# Mutations at the interface of a minibinder with bacterial thioredoxin

The target was bacterial thioredoxin.

Target sequence: MSAININKNNFQNEVLNSDKPVLLDFWASWCAPCRMVVSIVEEIASERRDIKVGKINVDEEPELANKFSIMSIPTLVVMKNGKIVQQVSGARPKNAILEMI

Starting minibinder sequence: GPYTLSEDELVVHVEPGGNERYEVRVRLREGASPAELEARLNALFARLEAGEDPYAVAAEIMEVLTEFSDDNPTVNIPPDAIQ

Predicted complex (target, then binder):
Amino acid sequence: MSAININKNNFQNEVLNSDKPVLLDFWASWCAPCRMVVSIVEEIASERRDIKVGKINVDEEPELANKFSIMSIPTLVVMKNGKIVQQVSGARPKNAILEMI
Amino acid sequence: GPYTLSEDELVVHVEPGGNERYEVRVRLREGASPAELEARLNALFARLEAGEDPYAVAAEIMEVLTEFSDDNPTVNIPPDAIQ
Repeated sequence: MSAININKNNFQNEVLNSDKPVLLDFWASWCAPCRMVVSIVEEIASERRDIKVGKINVDEEPELANKFSIMSIPTLVVMKNGKIVQQVSGARPKNAILEMI
Repeated sequence: GPYTLSEDELVVHVEPGGNERYEVRVRLREGASPAELEARLNALFARLEAGEDPYAVAAEIMEVLTEFSDDNPTVNIPPDAIQ
């Protein structure tokens, strides 16, 4: 499974209505540390069927970035039952990301 | 200006989408040449002024900042910049 590109049109269904934990990655294409984290979350998406993985491009989705009060990128958010349970900023290795879920 | 260089920290302002203002913070690695970094950045900002694609130039700015950085640059979004 690959990570889902999340936008304002699919956010409700893919994120808020998910029956699995959702790992969200807020990123921008020109942001070098963001690209490293995108690669990691794609690996997680391919390995874990018990987690939904989504990516939100902050240049394309400013309203979603504002909704989560994103203050820096990359930022990772874990959501369960439509609620934020963890939100951390900064690039980090795969094992640290897996510990958030 | 588009950046502020202090003793061992650089802050660069990036606005590739026109609606957003990013601050990129870099701690310079030991031995990095601030003069060389400034020359590289000034050349990149001149390309932006000449009308080159701001997303492509922003990516090159990030590559340069990463090259001169002790650790990964920090990319900040001030609260009012996303509006």

All structures and binding outcomes here are predictions from computed models, not measurements.

## The side chains around target W30

Introduced into the starting sequence, which served as the first baseline, Y22K produced a large loss in predicted binding. Binder Y22, on strand 3, had rested against target W30 and V58 and formed a hydrogen bond with target D59. The lysine design could not be placed reliably on the target and was dropped. Lysine could in principle pair with an aspartate, but its flexible chain probably could not replace the flat ring.

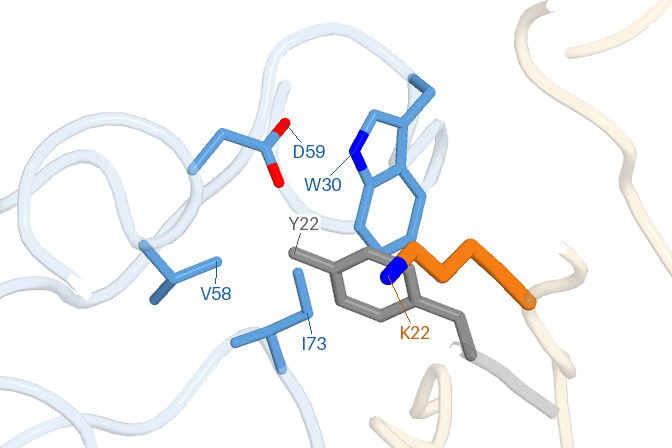
Y22K is shown with the old side chain in gray, the new one in orange, and target W30, V58, D59 and I73 in blue. Each close-up shows one of several predicted models, with close polar atoms joined by dashes; the text follows the consensus of the predictions, so the two can differ.

Under Y22P, the predicted interaction was strongly disfavored, and the baseline stood. The model found no dependable binding mode. Proline removed both the ring that met target W30 and V58 and the hydroxyl that reached D59. It also lacks a backbone amide hydrogen, so it may have disturbed the strand itself.

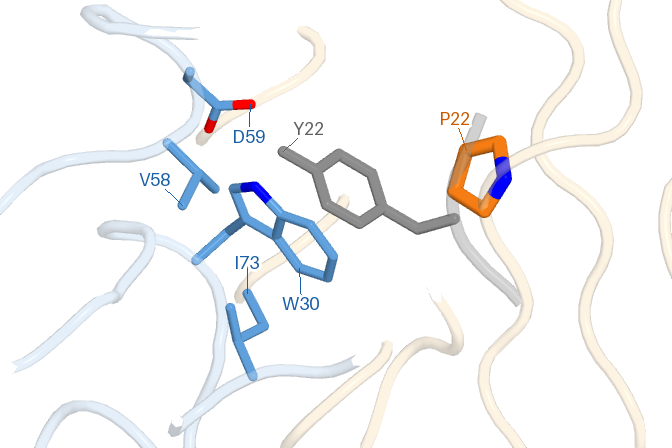
Y22P is overlaid on the earlier pose, beside target W30, V58, D59 and I73.

For the binder carrying V14W, modelled association was far weaker than for the baseline, and the mutation was discarded. Binder V14, on strand 2, had touched target W30, whereas the tryptophan design had no well-defined position on the target. The bulky indole was probably too large for the space beside W30.

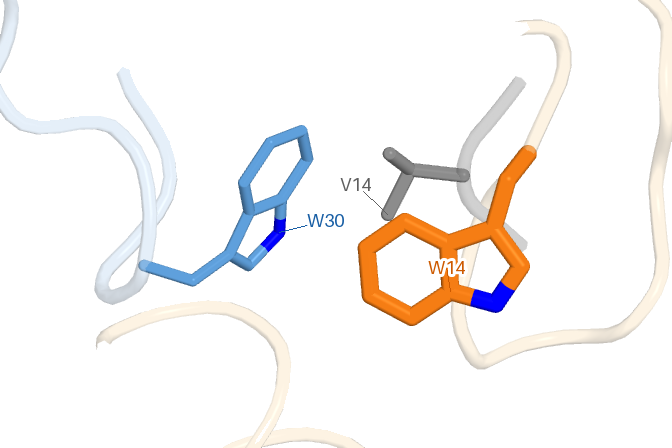
V14W is superimposed on the earlier pose, next to target W30.

The complex with the binder bearing M62I was predicted to be much looser than the baseline complex. Binder M62, on helix 2, had lain against target W30 and A32, and with isoleucine no trustworthy arrangement emerged. Both residues are hydrophobic and similar in size, which suggested a problem of shape: methionine is long and pliable, while isoleucine branches next to the backbone. Methionine was retained.

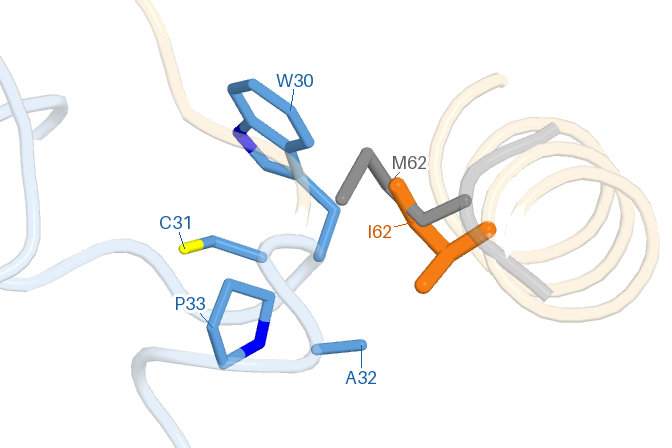
M62I is laid onto the earlier pose, with target W30, C31, A32 and P33.

## The binder's C-terminus, loops and helices

The I82R design was a tighter predicted binder and became the new baseline. Binder I82, in the C-terminal loop, had leaned on target N66, but the arginine made no lasting contact with the target in this model. The contacts therefore did not explain the gain. A charged side chain may simply have suited this position near the chain's end better than a hydrophobic one.

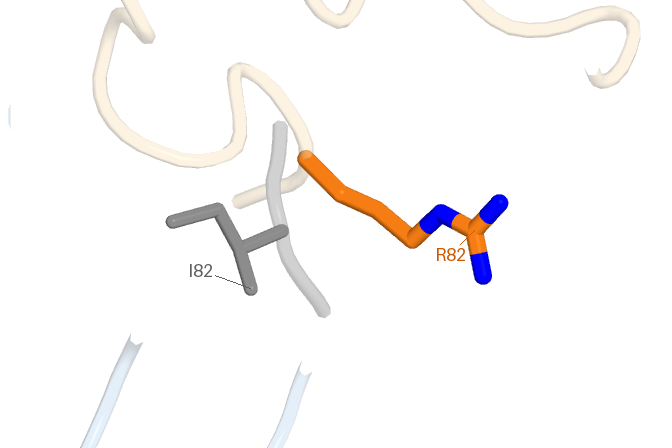
I82R is shown with the old binder laid onto the new pose and no target residue near enough to draw.

Added to the I82R baseline, N19R produced a large loss in computed binding and was set aside. Binder N19, in the loop between strands 2 and 3, had no persistent target contact, yet the arginine design could not be docked with confidence. No lost asparagine contact could account for this result.

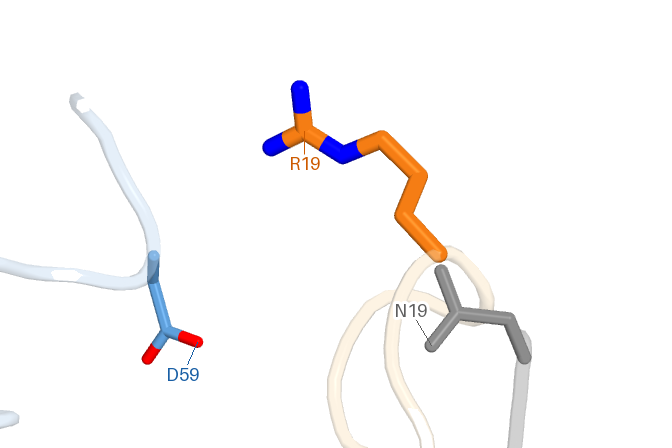
N19R is shown near target D59.

With Y55N, interaction with the target was expected to be strongly disfavored, so the baseline kept its tyrosine. Binder Y55, on helix 2, had pressed against target W30 and D59, and the asparagine design yielded no credible complex. A short polar amide probably could not cover the surface that the aromatic ring had spanned.

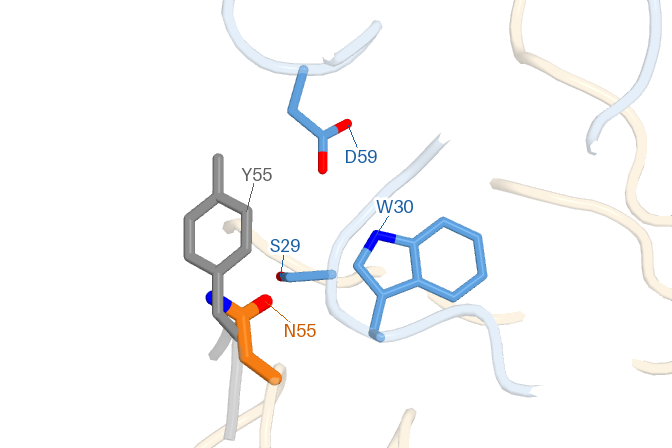
Y55N is shown with target S29, W30 and D59.

For the binder carrying N72P, predicted association was favored over the baseline. Binder N72, in the loop before strand 4, had touched target P33 in the starting design, but it had no stable contact in the current baseline, and neither did the proline. Elsewhere, binder M62 gained a contact with target C31. Proline restricts the backbone and may have stiffened the loop in a way that helped seat the methionine. The baseline became N72P+I82R.

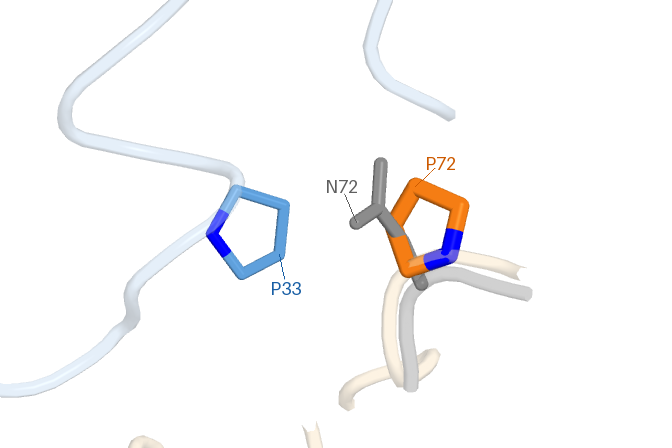
N72P is shown beside target P33.

The complex with the binder bearing Q83T was predicted to be about as tight as the baseline complex, and the mutation was not kept. Neither glutamine nor threonine at the binder's last position held on to the target. Exchanging one neutral polar side chain for another at a free end apparently mattered little.

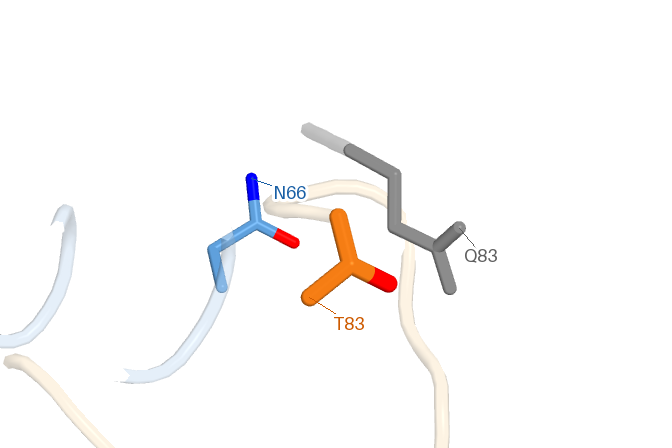
Q83T is shown with target N66.

The A35E design was computed to bind about as tightly as the baseline. Binder position 35, on helix 1, did not engage the target as either alanine or glutamate. The added negative charge presumably faced solvent, and alanine stayed in the baseline.

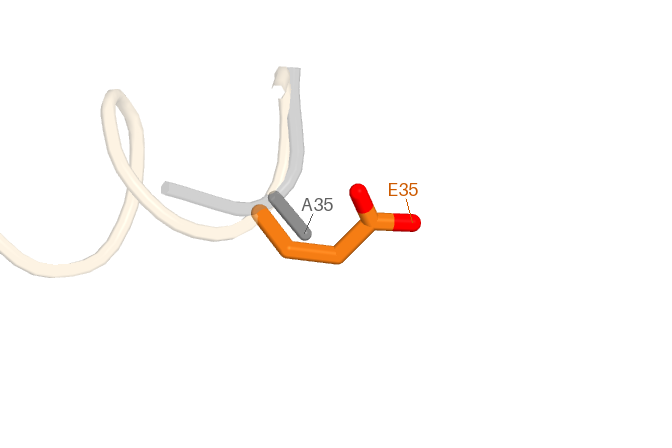
A35E is shown with no target residue close enough to draw.

## The binder's strands and helix 2

Introduced into the baseline, V14L produced a gain in predicted binding. Binder L14 contacted target W30 from strand 2, as valine had, and acquired no new partner. Leucine is larger by one carbon and reaches farther, so it probably filled the space beside the indole more fully without the crowding inferred for tryptophan. The baseline became V14L+N72P+I82R.

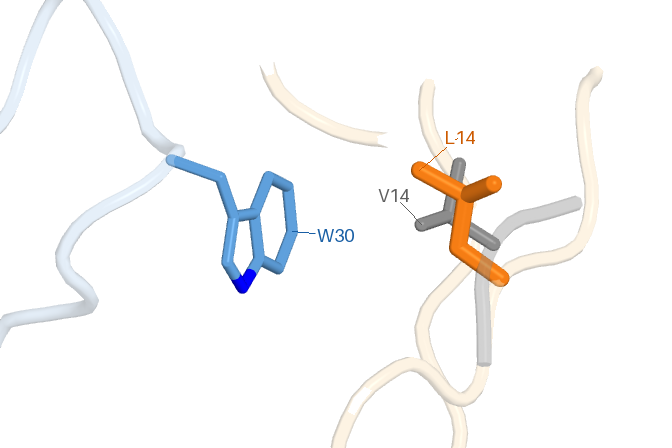
V14L is shown next to target W30.

Under Y22S, the modelled interaction was heavily disfavored, and the mutation was rejected. In this baseline, binder Y22 lay against target W30, V58 and D59 and was hydrogen-bonded to D59. The serine design gave no reliable bound structure. Serine has a hydroxyl but lacks the reach and surface of tyrosine. Together with the lysine and proline designs, this suggested a need for the large ring, although no design tested the ring without its hydroxyl.

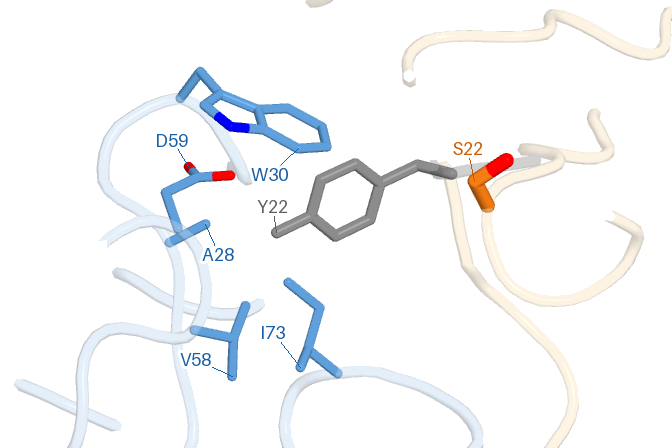
Y22S is overlaid on the earlier pose, with target A28, W30, V58, D59 and I73.

For the binder carrying A58E, predicted association was far less favorable than for the baseline. Binder A58, on helix 2, had sat against target W30. The glutamate instead formed a salt bridge with target R35, and the binder shifted on the target. Binder Y22 gained hydrogen bonds to the backbone of target W30 and A32 and a contact with C31, but left target V58. Binder L14 also lost target W30, and binder E20 lost target P62. The snug, nonpolar site probably could not accept a carboxylate, and the new polar contacts apparently did not make up for the displaced packing. Alanine was retained.

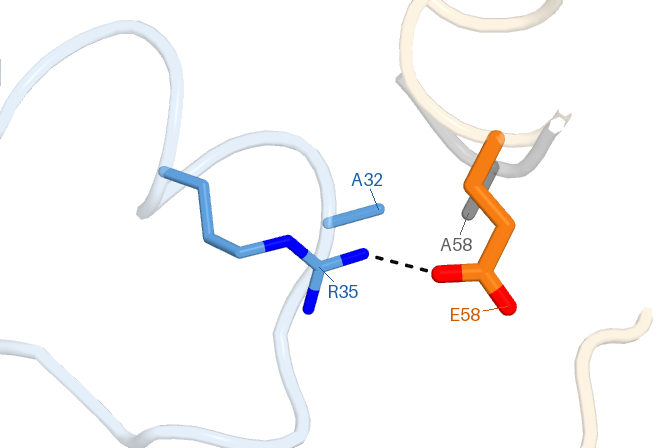
A58E is shown with target A32 and R35, the old binder laid onto the new pose.

The complex with the binder bearing N76V was, by prediction, essentially no different in strength from the baseline complex. On strand 4, both asparagine and valine only grazed target M71 and S72. This stretch of the binder held the target through neighboring V75 and I77, which may explain why the side chain between them had little effect. The mutation was not carried forward.

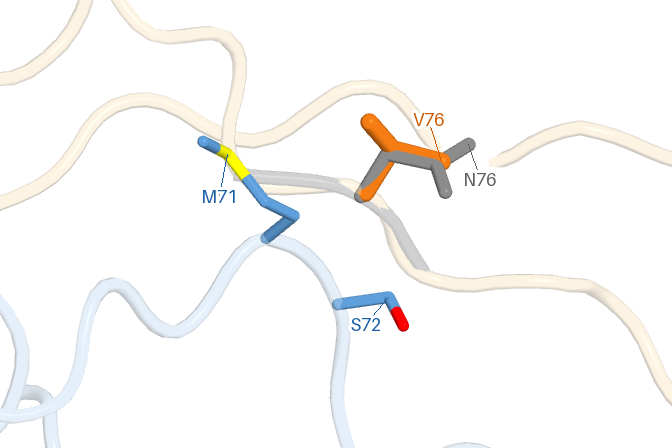
N76V is shown beside target M71 and S72.

## The rim of the site and the helix against W30

Evaluated on the V14L+N72P+I82R baseline, N19R gave a tighter predicted binder and was adopted. Binder N19 by now touched target P62 and was hydrogen-bonded to the backbone of target D59. Arginine kept the P62 contact and bonded to the backbone of target E60 instead, while binder E20 lost its contact with P62. A long, positive side chain may have suited this acidic stretch, although no salt bridge appeared.

The same mutation had caused a large predicted loss before N72P and V14L were present. Those mutations may have brought the loop into a more useful position, but the effect could not be assigned to either alone.

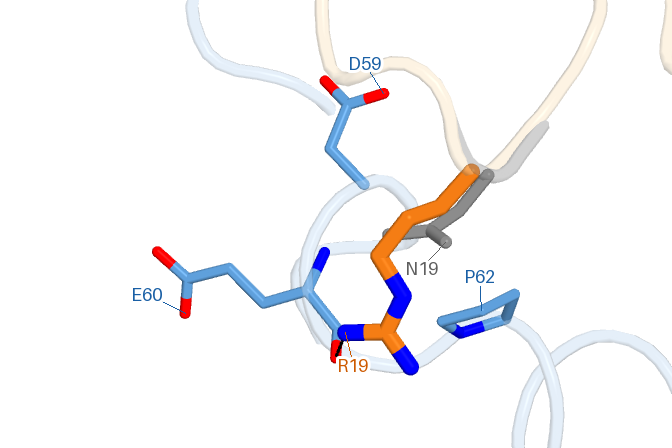
N19R is shown with target D59, E60 and P62.

Placed in this new baseline, A58I produced a loss in modelled binding and was discarded. Isoleucine still met target W30, and contacts formed between binder E20 and target P62 and between binder I77 and target V58. However, binder L14 came off target W30, binder Y55 came off target D59, and binder R19 lost its hydrogen bond to target E60. The larger side chain probably wedged its neighbors away from the target, though the penalty was milder than with the charged glutamate.

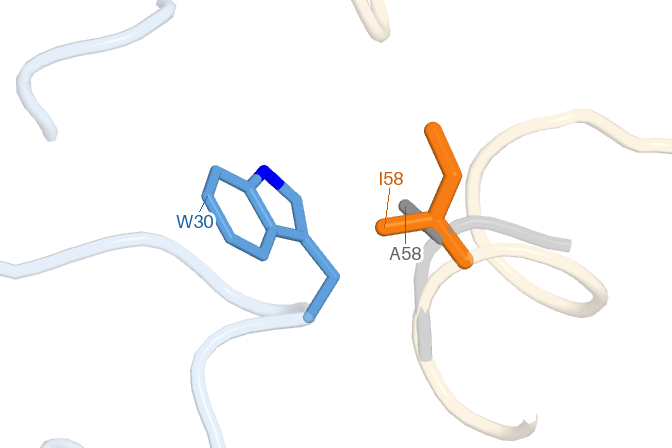
A58I is shown next to target W30.

Under A59P, the predicted interaction was disfavored, and the baseline was unchanged. Proline touched target W30 from helix 2, as binder A59 had. Binder Y55 gained a hydrogen bond to target D59, while binder R19 lost its bond to the backbone of target E60. Proline interrupts the hydrogen bonding of a helix, so a local distortion may have spread across the interface.

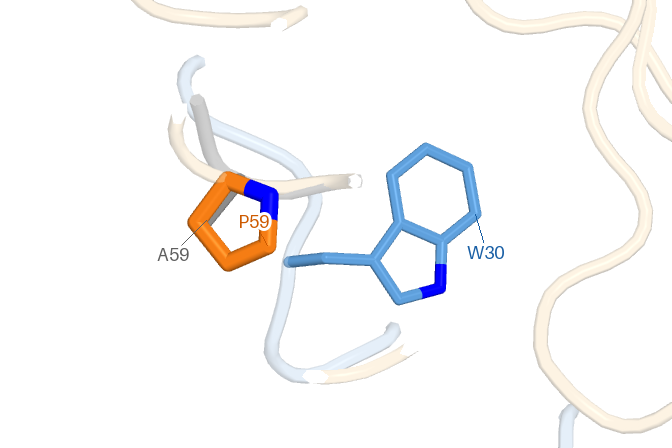
A59P is shown beside target W30.

For the binder carrying R19K, computed association was on par with the baseline, which kept its arginine. Lysine preserved the contact with target P62 but not the hydrogen bond to the backbone of target E60. That bond thus seemed dispensable, and the length or positive charge shared by the two residues may have mattered more.

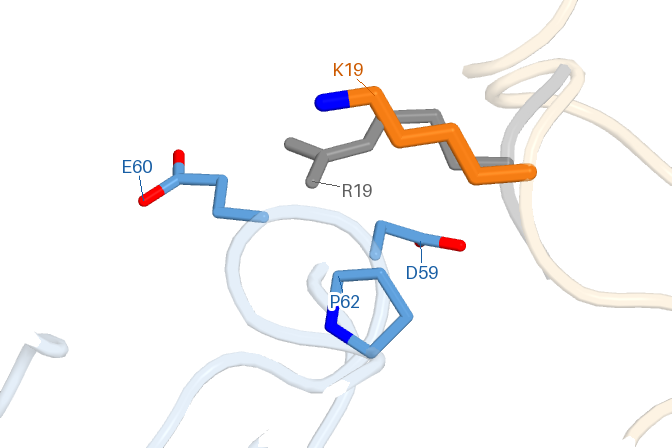
R19K is shown with target D59, E60 and P62.

The R82E design was predicted to be about as tight a binder as the baseline and was not adopted. By this stage, binder R82 lay against target N66 and was hydrogen-bonded to the backbone of target I70. Glutamate kept neither contact, and binder M62 also lost target A32. Since reversing the charge made little difference, the earlier gain from I82R may have reflected the replacement of a hydrophobic residue more than any specific arginine contact.

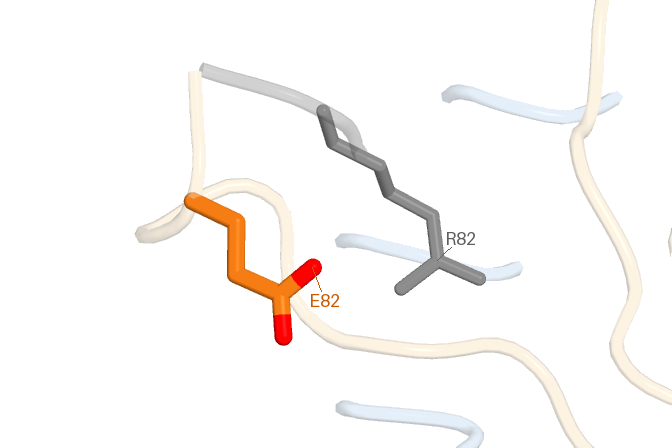
R82E is shown with the old binder laid onto the new pose and no target residue within drawing distance.

## The complete interface

The best design overall was V14L+N19R+N72P+I82R. Its predicted binding was far better than that of the starting sequence, and its interface was modelled with confidence.

Final minibinder sequence: GPYTLSEDELVVHLEPGGRERYEVRVRLREGASPAELEARLNALFARLEAGEDPYAVAAEIMEVLTEFSDDPPTVNIPPDARQ

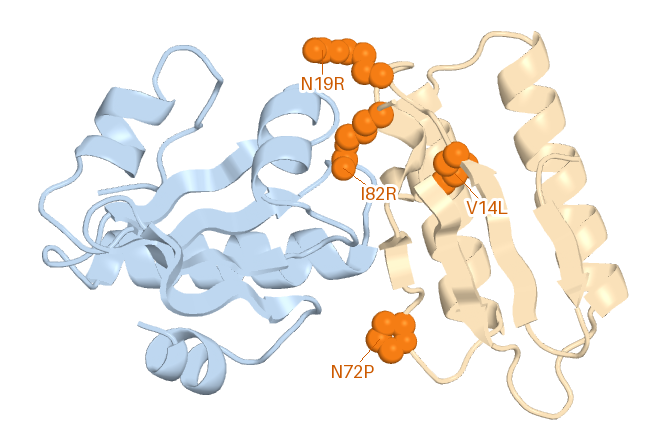
The whole final complex is shown with the target in pale blue, the binder in pale orange, and the side chains that differ from the start as orange spheres.

Above all, the predictions favored a closely fitted, largely nonpolar pocket around target W30, formed by binder L14, P16, Y22, V24, Y55, A58, A59, M62 and V75. They preferred tyrosines at binder positions 22 and 55, both of which also reached target D59. The rest of the tested pocket did best with a medium-sized aliphatic residue at 14, a flexible methionine at 62 and small alanines at 58 and 59. Alongside it, binder V75 and I77 formed backbone hydrogen bonds with target I73 and M71 in both the starting and final designs, although neither was mutated.

Around this core, the predictions favored proline at binder position 72, a residue of either charge at 82, and a long, positive residue at 19, where arginine helped only once L14 and P72 were present. They were indifferent to the mutations tried at binder positions 35, 76 and 83. They argued against removing the pocket's aromatic rings, overfilling positions 14 or 58, placing a β-branched residue at 62 or a proline at 59, and introducing a charge against target W30, even when a salt bridge resulted.